# Mutating a nanobody against a cupin domain protein

The starting design is a 119-residue nanobody that sits against strands and loops of its target, a cupin domain protein from Planctomycetia. All structures and binding outcomes here are computed, and none has been checked by experiment.

Target sequence: MSEHNFQIRQLSDELQPPESGKQNVVLTDDDNTKVVLFAFAAGDGLKEHVAPLPAIIQIIKGEAELTVGEETVAGKPGTWIQMAAKTPHSIKASTPLVMLLTLLK

Starting nanobody: EVQLVESGGGVVQPGGSLRLSCAASGSTISNYNMYWYRQAAGIERELIATILNNGRTVYVDSVKGRFTISRDNSENTMYLQMNSLRAEDTGLYYCAANRGDPTDYDDYWGQGTLVTVSS

Structure prediction before any mutation:
Amino acid sequence: MSEHNFQIRQLSDELQPPESGKQNVVLTDDDNTKVVLFAFAAGDGLKEHVAPLPAIIQIIKGEAELTVGEETVAGKPGTWIQMAAKTPHSIKASTPLVMLLTLLK
Amino acid sequence: EVQLVESGGGVVQPGGSLRLSCAASGSTISNYNMYWYRQAAGIERELIATILNNGRTVYVDSVKGRFTISRDNSENTMYLQMNSLRAEDTGLYYCAANRGDPTDYDDYWGQGTLVTVSS
Repeated sequence: MSEHNFQIRQLSDELQPPESGKQNVVLTDDDNTKVVLFAFAAGDGLKEHVAPLPAIIQIIKGEAELTVGEETVAGKPGTWIQMAAKTPHSIKASTPLVMLLTLLK
Repeated sequence: EVQLVESGGGVVQPGGSLRLSCAASGSTISNYNMYWYRQAAGIERELIATILNNGRTVYVDSVKGRFTISRDNSENTMYLQMNSLRAEDTGLYYCAANRGDPTDYDDYWGQGTLVTVSS
């Protein structure tokens, strides 16, 4: 059982995109969810892959080209994507990018 | 973690075939997204074929119809069947793998196997 009942975060303050490559911070990892904040330099991202859990991606800052299944998405702040487990997806930052990933256990 | 070793490279004439192997140890490949890359001299590594953990395969246009990626979980080995080889297929071929873990997206890499297509 967690010692904390809640967290409050201002996501725009939590992580800045690096000059090259990517960084992440795990915000929550409990029995029900894993929530990770990612930051990517422009031109960086994650090549096409599948992950074992259902997931939600939300773009917080910046712009990206995403693929989800067979769809290509021009991502921008407010873009929200819900995927079942093992859905193929990719992300490429068009500008310095911050995105939130929520994994459902 | 997983360790990857490629084999099966060699010299082959245009129009010939080779089968590359990527033998894994330290972990079962059934839990991984897996990839073949190639690198010609003076050029960046190019992703050419993908086999995802869910079985989906993806190819770049230049190899589609000629190359086939597959894996054999009982041998813990991924393969690349290369048919109708061309001079432009010459290069160092690497296998790579990742688990799709959001906090560990770095690939594990093999050391590469050389393919030379020459008359």

The binder's CDR1 meets the target loop from Lys47 to Val50, while CDR2 also reaches Lys86 and Pro88. CDR3 covers hydrophobic strand residues and forms salt bridges with target Lys34 and Lys47. Each round mutates the current lead, initially this design, and only improvements carry forward.

## Round 1: L52H+R99G

What does L52H+R99G mean for binding?

Reduced binding is predicted. Binder Leu52 originally rests against target Glu48, His49, Val50 and Pro88, while Arg99 makes little contact. The variant cannot be placed reliably. Polar histidine may suit that patch less well, but the mutations are not separated.

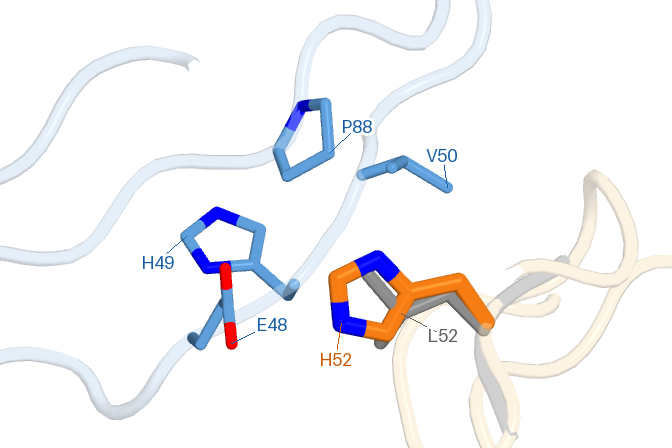
L52H beside target Glu48, His49, Val50 and Pro88, with the old side chain gray, the new one orange and target residues blue. Here and below, any dashes link polar atoms that lie close in one sampled model; a bond that most other predictions lack is treated as absent in the text.

## Round 2: Y35R+N53Y

Is binding up, down or flat after Y35R+N53Y?

Down, by prediction, with no dependable pose. In the current lead, Tyr35 lies against target Lys47 and hydrogen-bonds to the Glu48 backbone, and Asn53 hydrogen-bonds to target Lys86. Arginine might repel Lys47, while a bulky tyrosine could disturb the Lys86 bond.

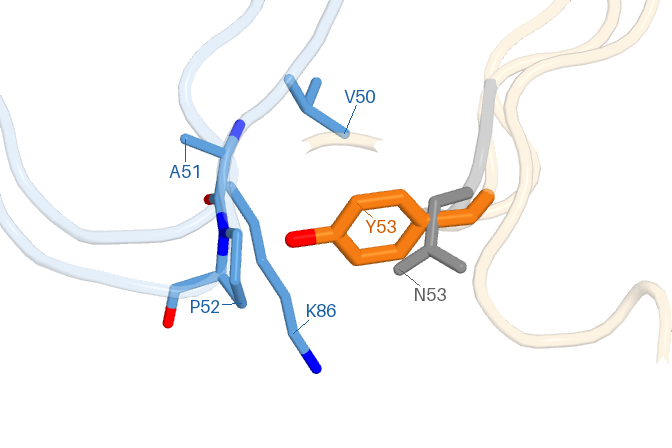
N53Y near target Val50, Ala51, Pro52 and Lys86.

## Round 3: D107Q

Does D107Q undermine what the current lead does well?

Yes, it undermines predicted binding. Binder Asp107 forms a salt bridge with target Lys47, which neutral glutamine cannot reproduce. That loss plausibly matters in this arrangement, though the variant's placement is uncertain.

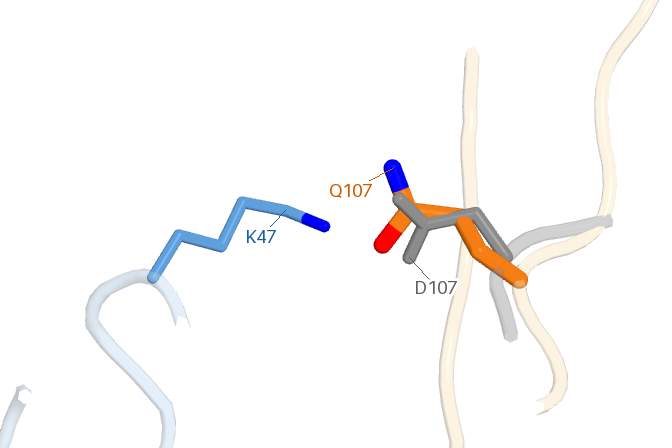
D107Q beside target Lys47.

## Round 4: G100V+D107E

Does G100V+D107E make the binder stick better?

No, modelled binding worsens, and no clear pose emerges. Binder Gly100 skims target His49 through Pro52, where valine might crowd the loop. Glutamate keeps the charge of binder Asp107, but its extra length may misalign the bridge to target Lys47.

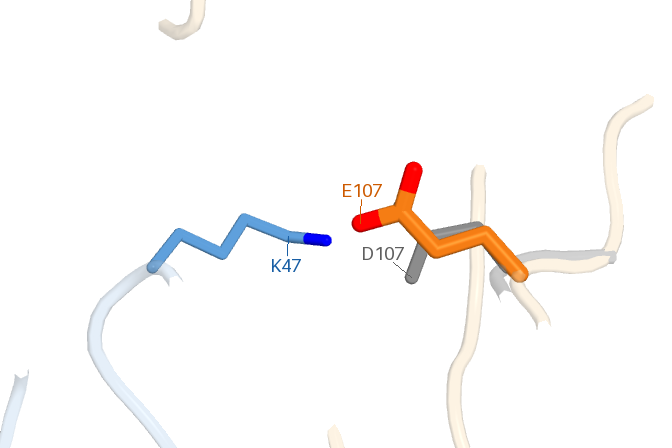
D107E beside target Lys47.

## Round 5: N98D

What does N98D do to the interaction?

It loosens the computed interaction. Binder Asn98 only brushes target Lys47 and His49. An acid near lysine looks attractive, but the variant has no trustworthy pose, and the contacts do not explain the loss.

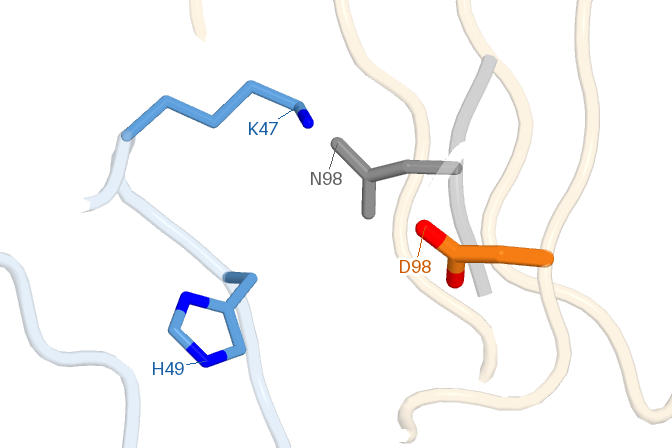
N98D near target Lys47 and His49.

## Round 6: R56I+D107W

Is R56I+D107W expected to keep, gain or lose binding?

It is expected to keep it. Binder Arg56 gives up salt bridges to target Glu48 and Glu70, and Asp107 its bridge to Lys47. In a shifted pose, Ile56 leans on target Lys86, and Trp107 on Lys47 and His49. Binder Asn33 loses its contacts, but framework Tyr37 and Leu47 engage target Glu48. The gains seem to offset the losses, and the current lead stays.

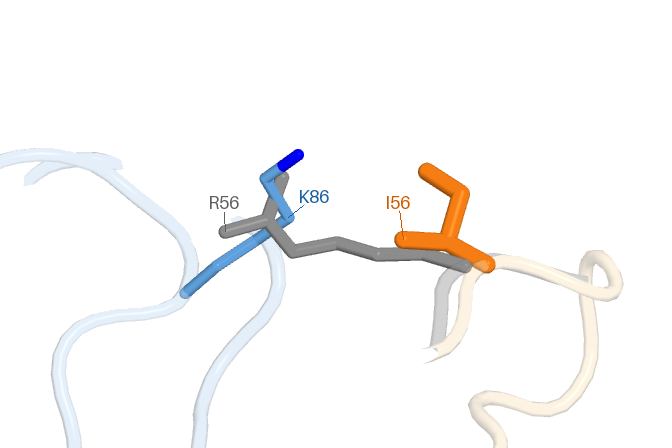
R56I beside target Lys86.

## Round 7: N33G+R56Y

What is the consequence of N33G+R56Y for binding?

Predicted binding is reduced, leaving the pose unresolved. Glycine removes the binder side chain that touches target His49 and hydrogen-bonds to the Val50 backbone. Tyrosine cannot form the salt bridges of binder Arg56. Either loss could contribute.

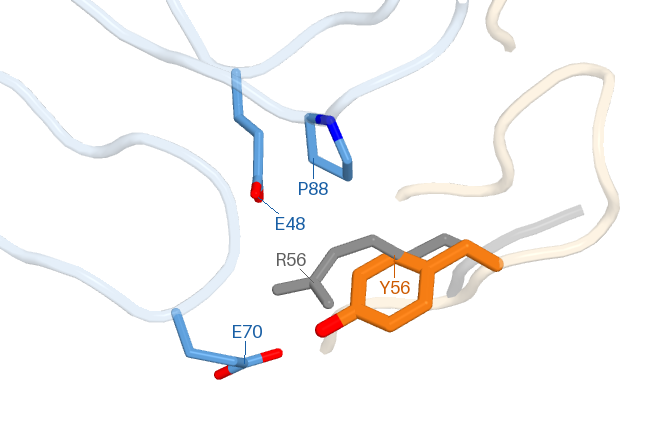
R56Y near target Glu48, Glu70 and Pro88.

## Round 8: V58H+Y105N

Up, down or flat: where does V58H+Y105N leave binding?

Flat, in the prediction, so neither mutation is kept. Binder position 58 grazes target Glu48 before and after. Binder Tyr105 contacts target Lys22, Leu46 and His49, whereas Asn105 finds no lasting partner. A new contact between binder Leu47 and target Lys47 may partly compensate.

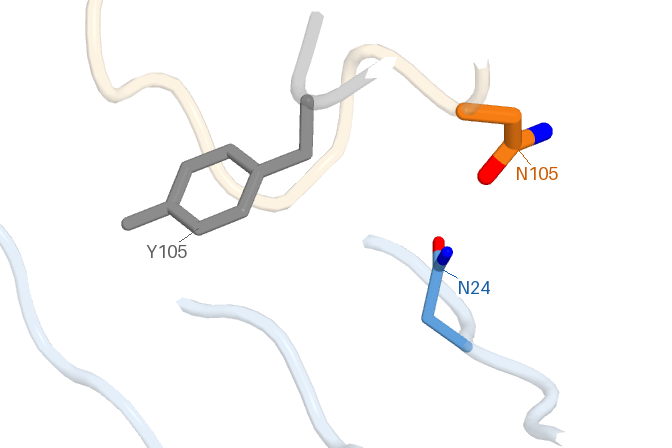
Y105N near target Asn24.

## Round 9: Y105V+D107Y

Does Y105V+D107Y undercut the current lead?

Yes, it undercuts modelled binding. Valine cannot make the hydrogen bond from binder Tyr105 to target His49, and tyrosine at 107 lacks the charge to pair with target Lys47. Without a reliable pose, both explanations are tentative.

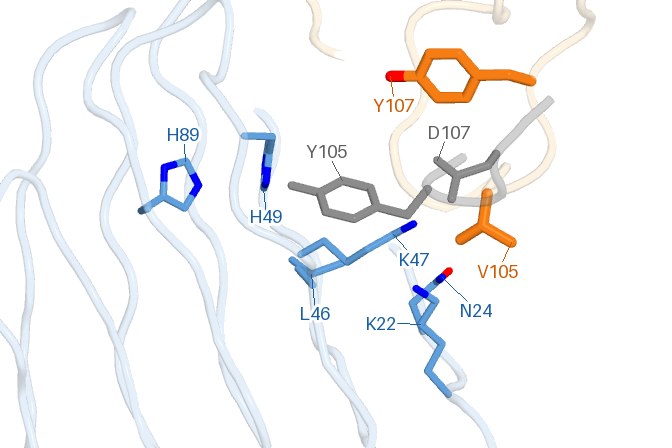
Y105V+D107Y near target Lys22, Leu46, Lys47 and His49.

## Round 10: Y105T

Does Y105T help the binder hold its target?

No, binding is predicted to worsen, and the placement is unclear. Threonine may be too short here to replace the ring's contacts with target Lys22, Leu46 and His49. Yet asparagine is tolerated alongside V58H, so losing the ring is an incomplete explanation.

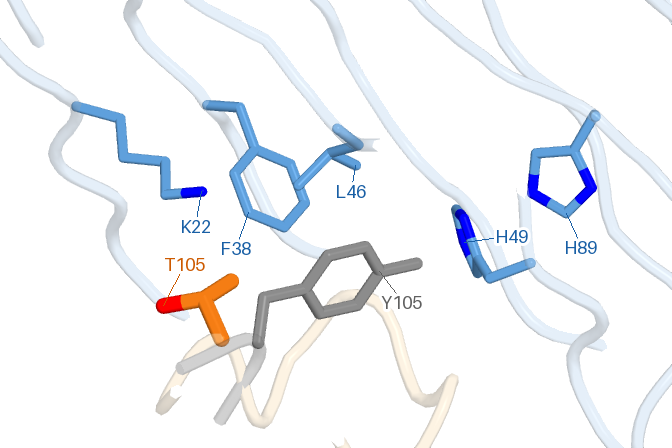
Y105T among target Lys22, Phe38, Leu46 and His49.

## Round 11: N33D+P102Q

How does N33D+P102Q affect the interaction?

The computed interaction holds, and the current lead stays. Binder Asp33 loses the hydrogen bond to target Val50. Binder Pro102 nestles against target Phe38, Leu101 and Leu103, whereas Gln102 makes a backbone hydrogen bond to Lys34. Some CDR2 contacts also disappear, so the even result is hard to explain.

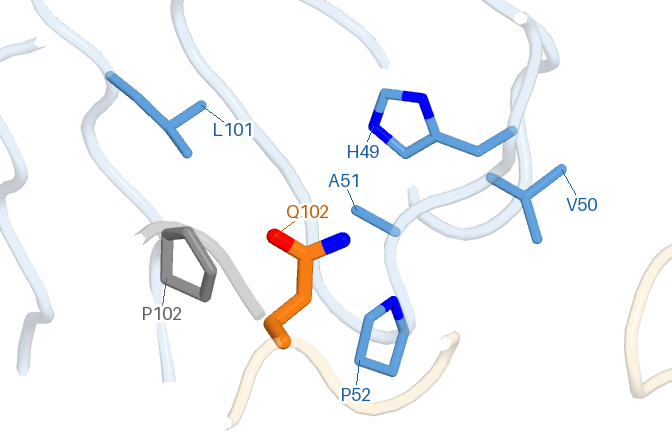
P102Q near target His49, Val50, Pro52 and Leu101.

## Round 12: R99K+T103E

Should R99K+T103E keep, gain or lose binding?

It is predicted to gain binding and becomes the current lead. Binder Thr103 hydrogen-bonds to target Lys34 and touches Val36. Glu103 instead forms a salt bridge with Lys34, while binder Asp101 loses its own. Position 99 stays peripheral, so the new charge pair is the likelier cause, although neither mutation is tested alone.

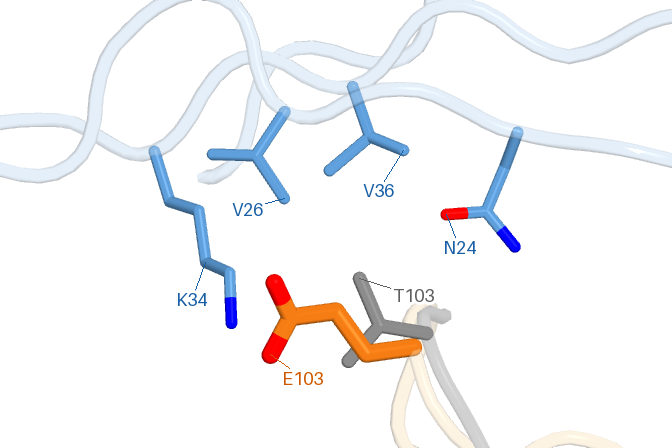
T103E among target Asn24, Val26, Lys34 and Val36.

## Round 13: R56D+Y105T

What does R56D+Y105T mean for binding?

Enhanced binding is predicted, and both mutations carry forward. Reversing the charge at binder position 56 trades salt bridges with target Glu48 and Glu70 for one with Lys86. Binder Thr105 touches target Lys22 and Leu46, giving up the tyrosine's hold on Phe38 and His49.

The pose shifts, with binder Asn33 letting go, Tyr35 moving to target His49, and Tyr37 and Leu47 engaging target Glu48. The same exchanges accompany R56I+D107W, suggesting that position 56 influences how the binder sits. This new setting may accommodate a threonine that fares poorly alone.

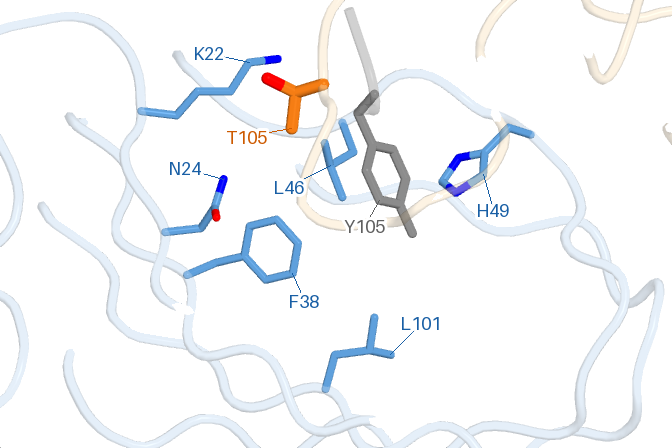
Y105T among target Lys22, Asn24, Phe38, Leu46 and His49.

## Round 14: P102L+D107Y

Does P102L+D107Y undermine the current lead's strengths?

Yes, predicted binding falls sharply. Compared with proline, binder Leu102 keeps target Leu101 and adds His49, but loses Lys34 and Leu103. Binder Tyr107 forfeits the salt bridge to target Lys47 and scarcely reaches Glu48 and His49. Binder Glu103 also leaves target Val26, so CDR3 appears to suffer at several points.

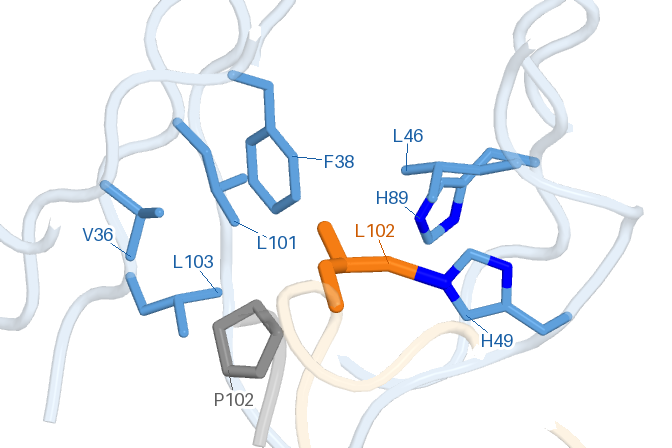
P102L among target Val36, Phe38, His49, Leu101 and Leu103.

## Round 15: L52Y+D107Q

Does the binder stick better with L52Y+D107Q?

No, modelled binding is far worse, with no credible pose. Binder Leu52 now rests on target Val50 and Pro52, where tyrosine may be too large. D107Q, already unfavorable alone in the starting design, again removes a charged partner for target Lys47.

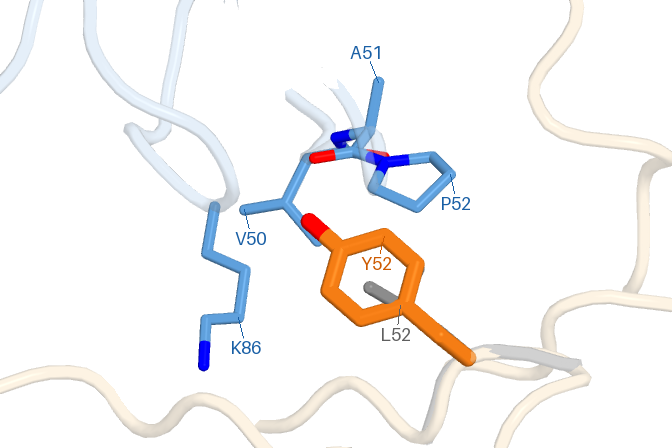
L52Y near target Val50, Ala51, Pro52 and Lys86.

## Round 16: D101R

What does D101R do to the interaction?

Nothing notable is predicted, so it is not kept. In the current lead, Asp101 again bridges to target Lys34, which Arg101 hardly contacts. Binder Glu103 may make that bridge dispensable by pairing with the same lysine.

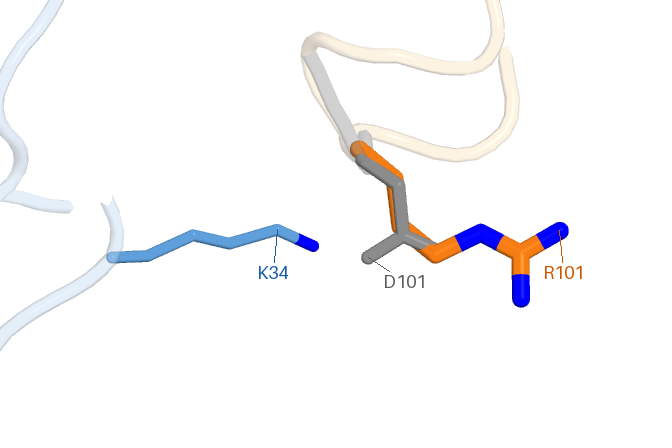
D101R beside target Lys34.

## Round 17: N98D

Is the current lead likely to keep, gain or lose binding with N98D?

A large gain is predicted, and the mutation is kept. Binder Asn98 only grazes target Lys47, but Asp98 forms a salt bridge with it. Binder Tyr35 regains target Lys47 and Pro102 adds target Val36, while Asp101 loses its bridge. The same mutation hurts in round 5, so the intervening pose shift plausibly positions the acid to reach its partner.

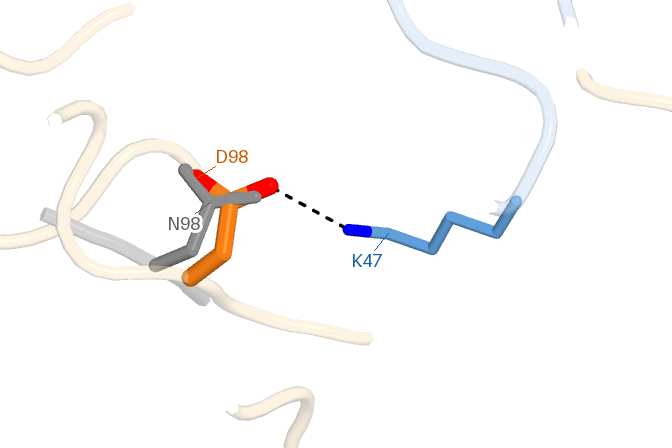
N98D beside target Lys47.

## What this target wants from a binder

The best design carries R56D+N98D+R99K+T103E+Y105T. Its modelled interface is confident, and its predicted binding is far better than the start's.

Final nanobody: EVQLVESGGGVVQPGGSLRLSCAASGSTISNYNMYWYRQAAGIERELIATILNNGDTVYVDSVKGRFTISRDNSENTMYLQMNSLRAEDTGLYYCAADKGDPEDTDDYWGQGTLVTVSS

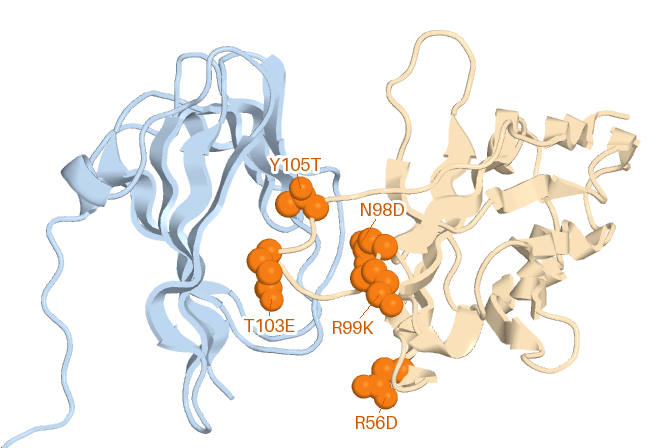
The final complex, with the target pale blue, the binder pale orange and side chains that differ from the start as orange spheres.

The predictions favor acidic binder residues facing the target's lysines: Asp56 for Lys86, Glu103 for Lys34, and Asp98 with Asp107 for Lys47. Compact side chains cover the hydrophobic surface, with Pro102 on target Val36, Leu101 and Leu103, Thr105 on target Phe38 and Leu46, and Leu52 on target Pro52. The binder's aromatic Tyr35, Tyr37 and Trp109, together with Leu47, hold the target loop from Lys47 to His49.

They argue against replacing Leu52 or Asp107, since every such variant declines except R56I+D107W, which shifts pose. Binder position 101 tolerates charge reversal. Asp98 and Thr105 are favored only in combination with other mutations, so each side chain should be judged in the pose it will occupy.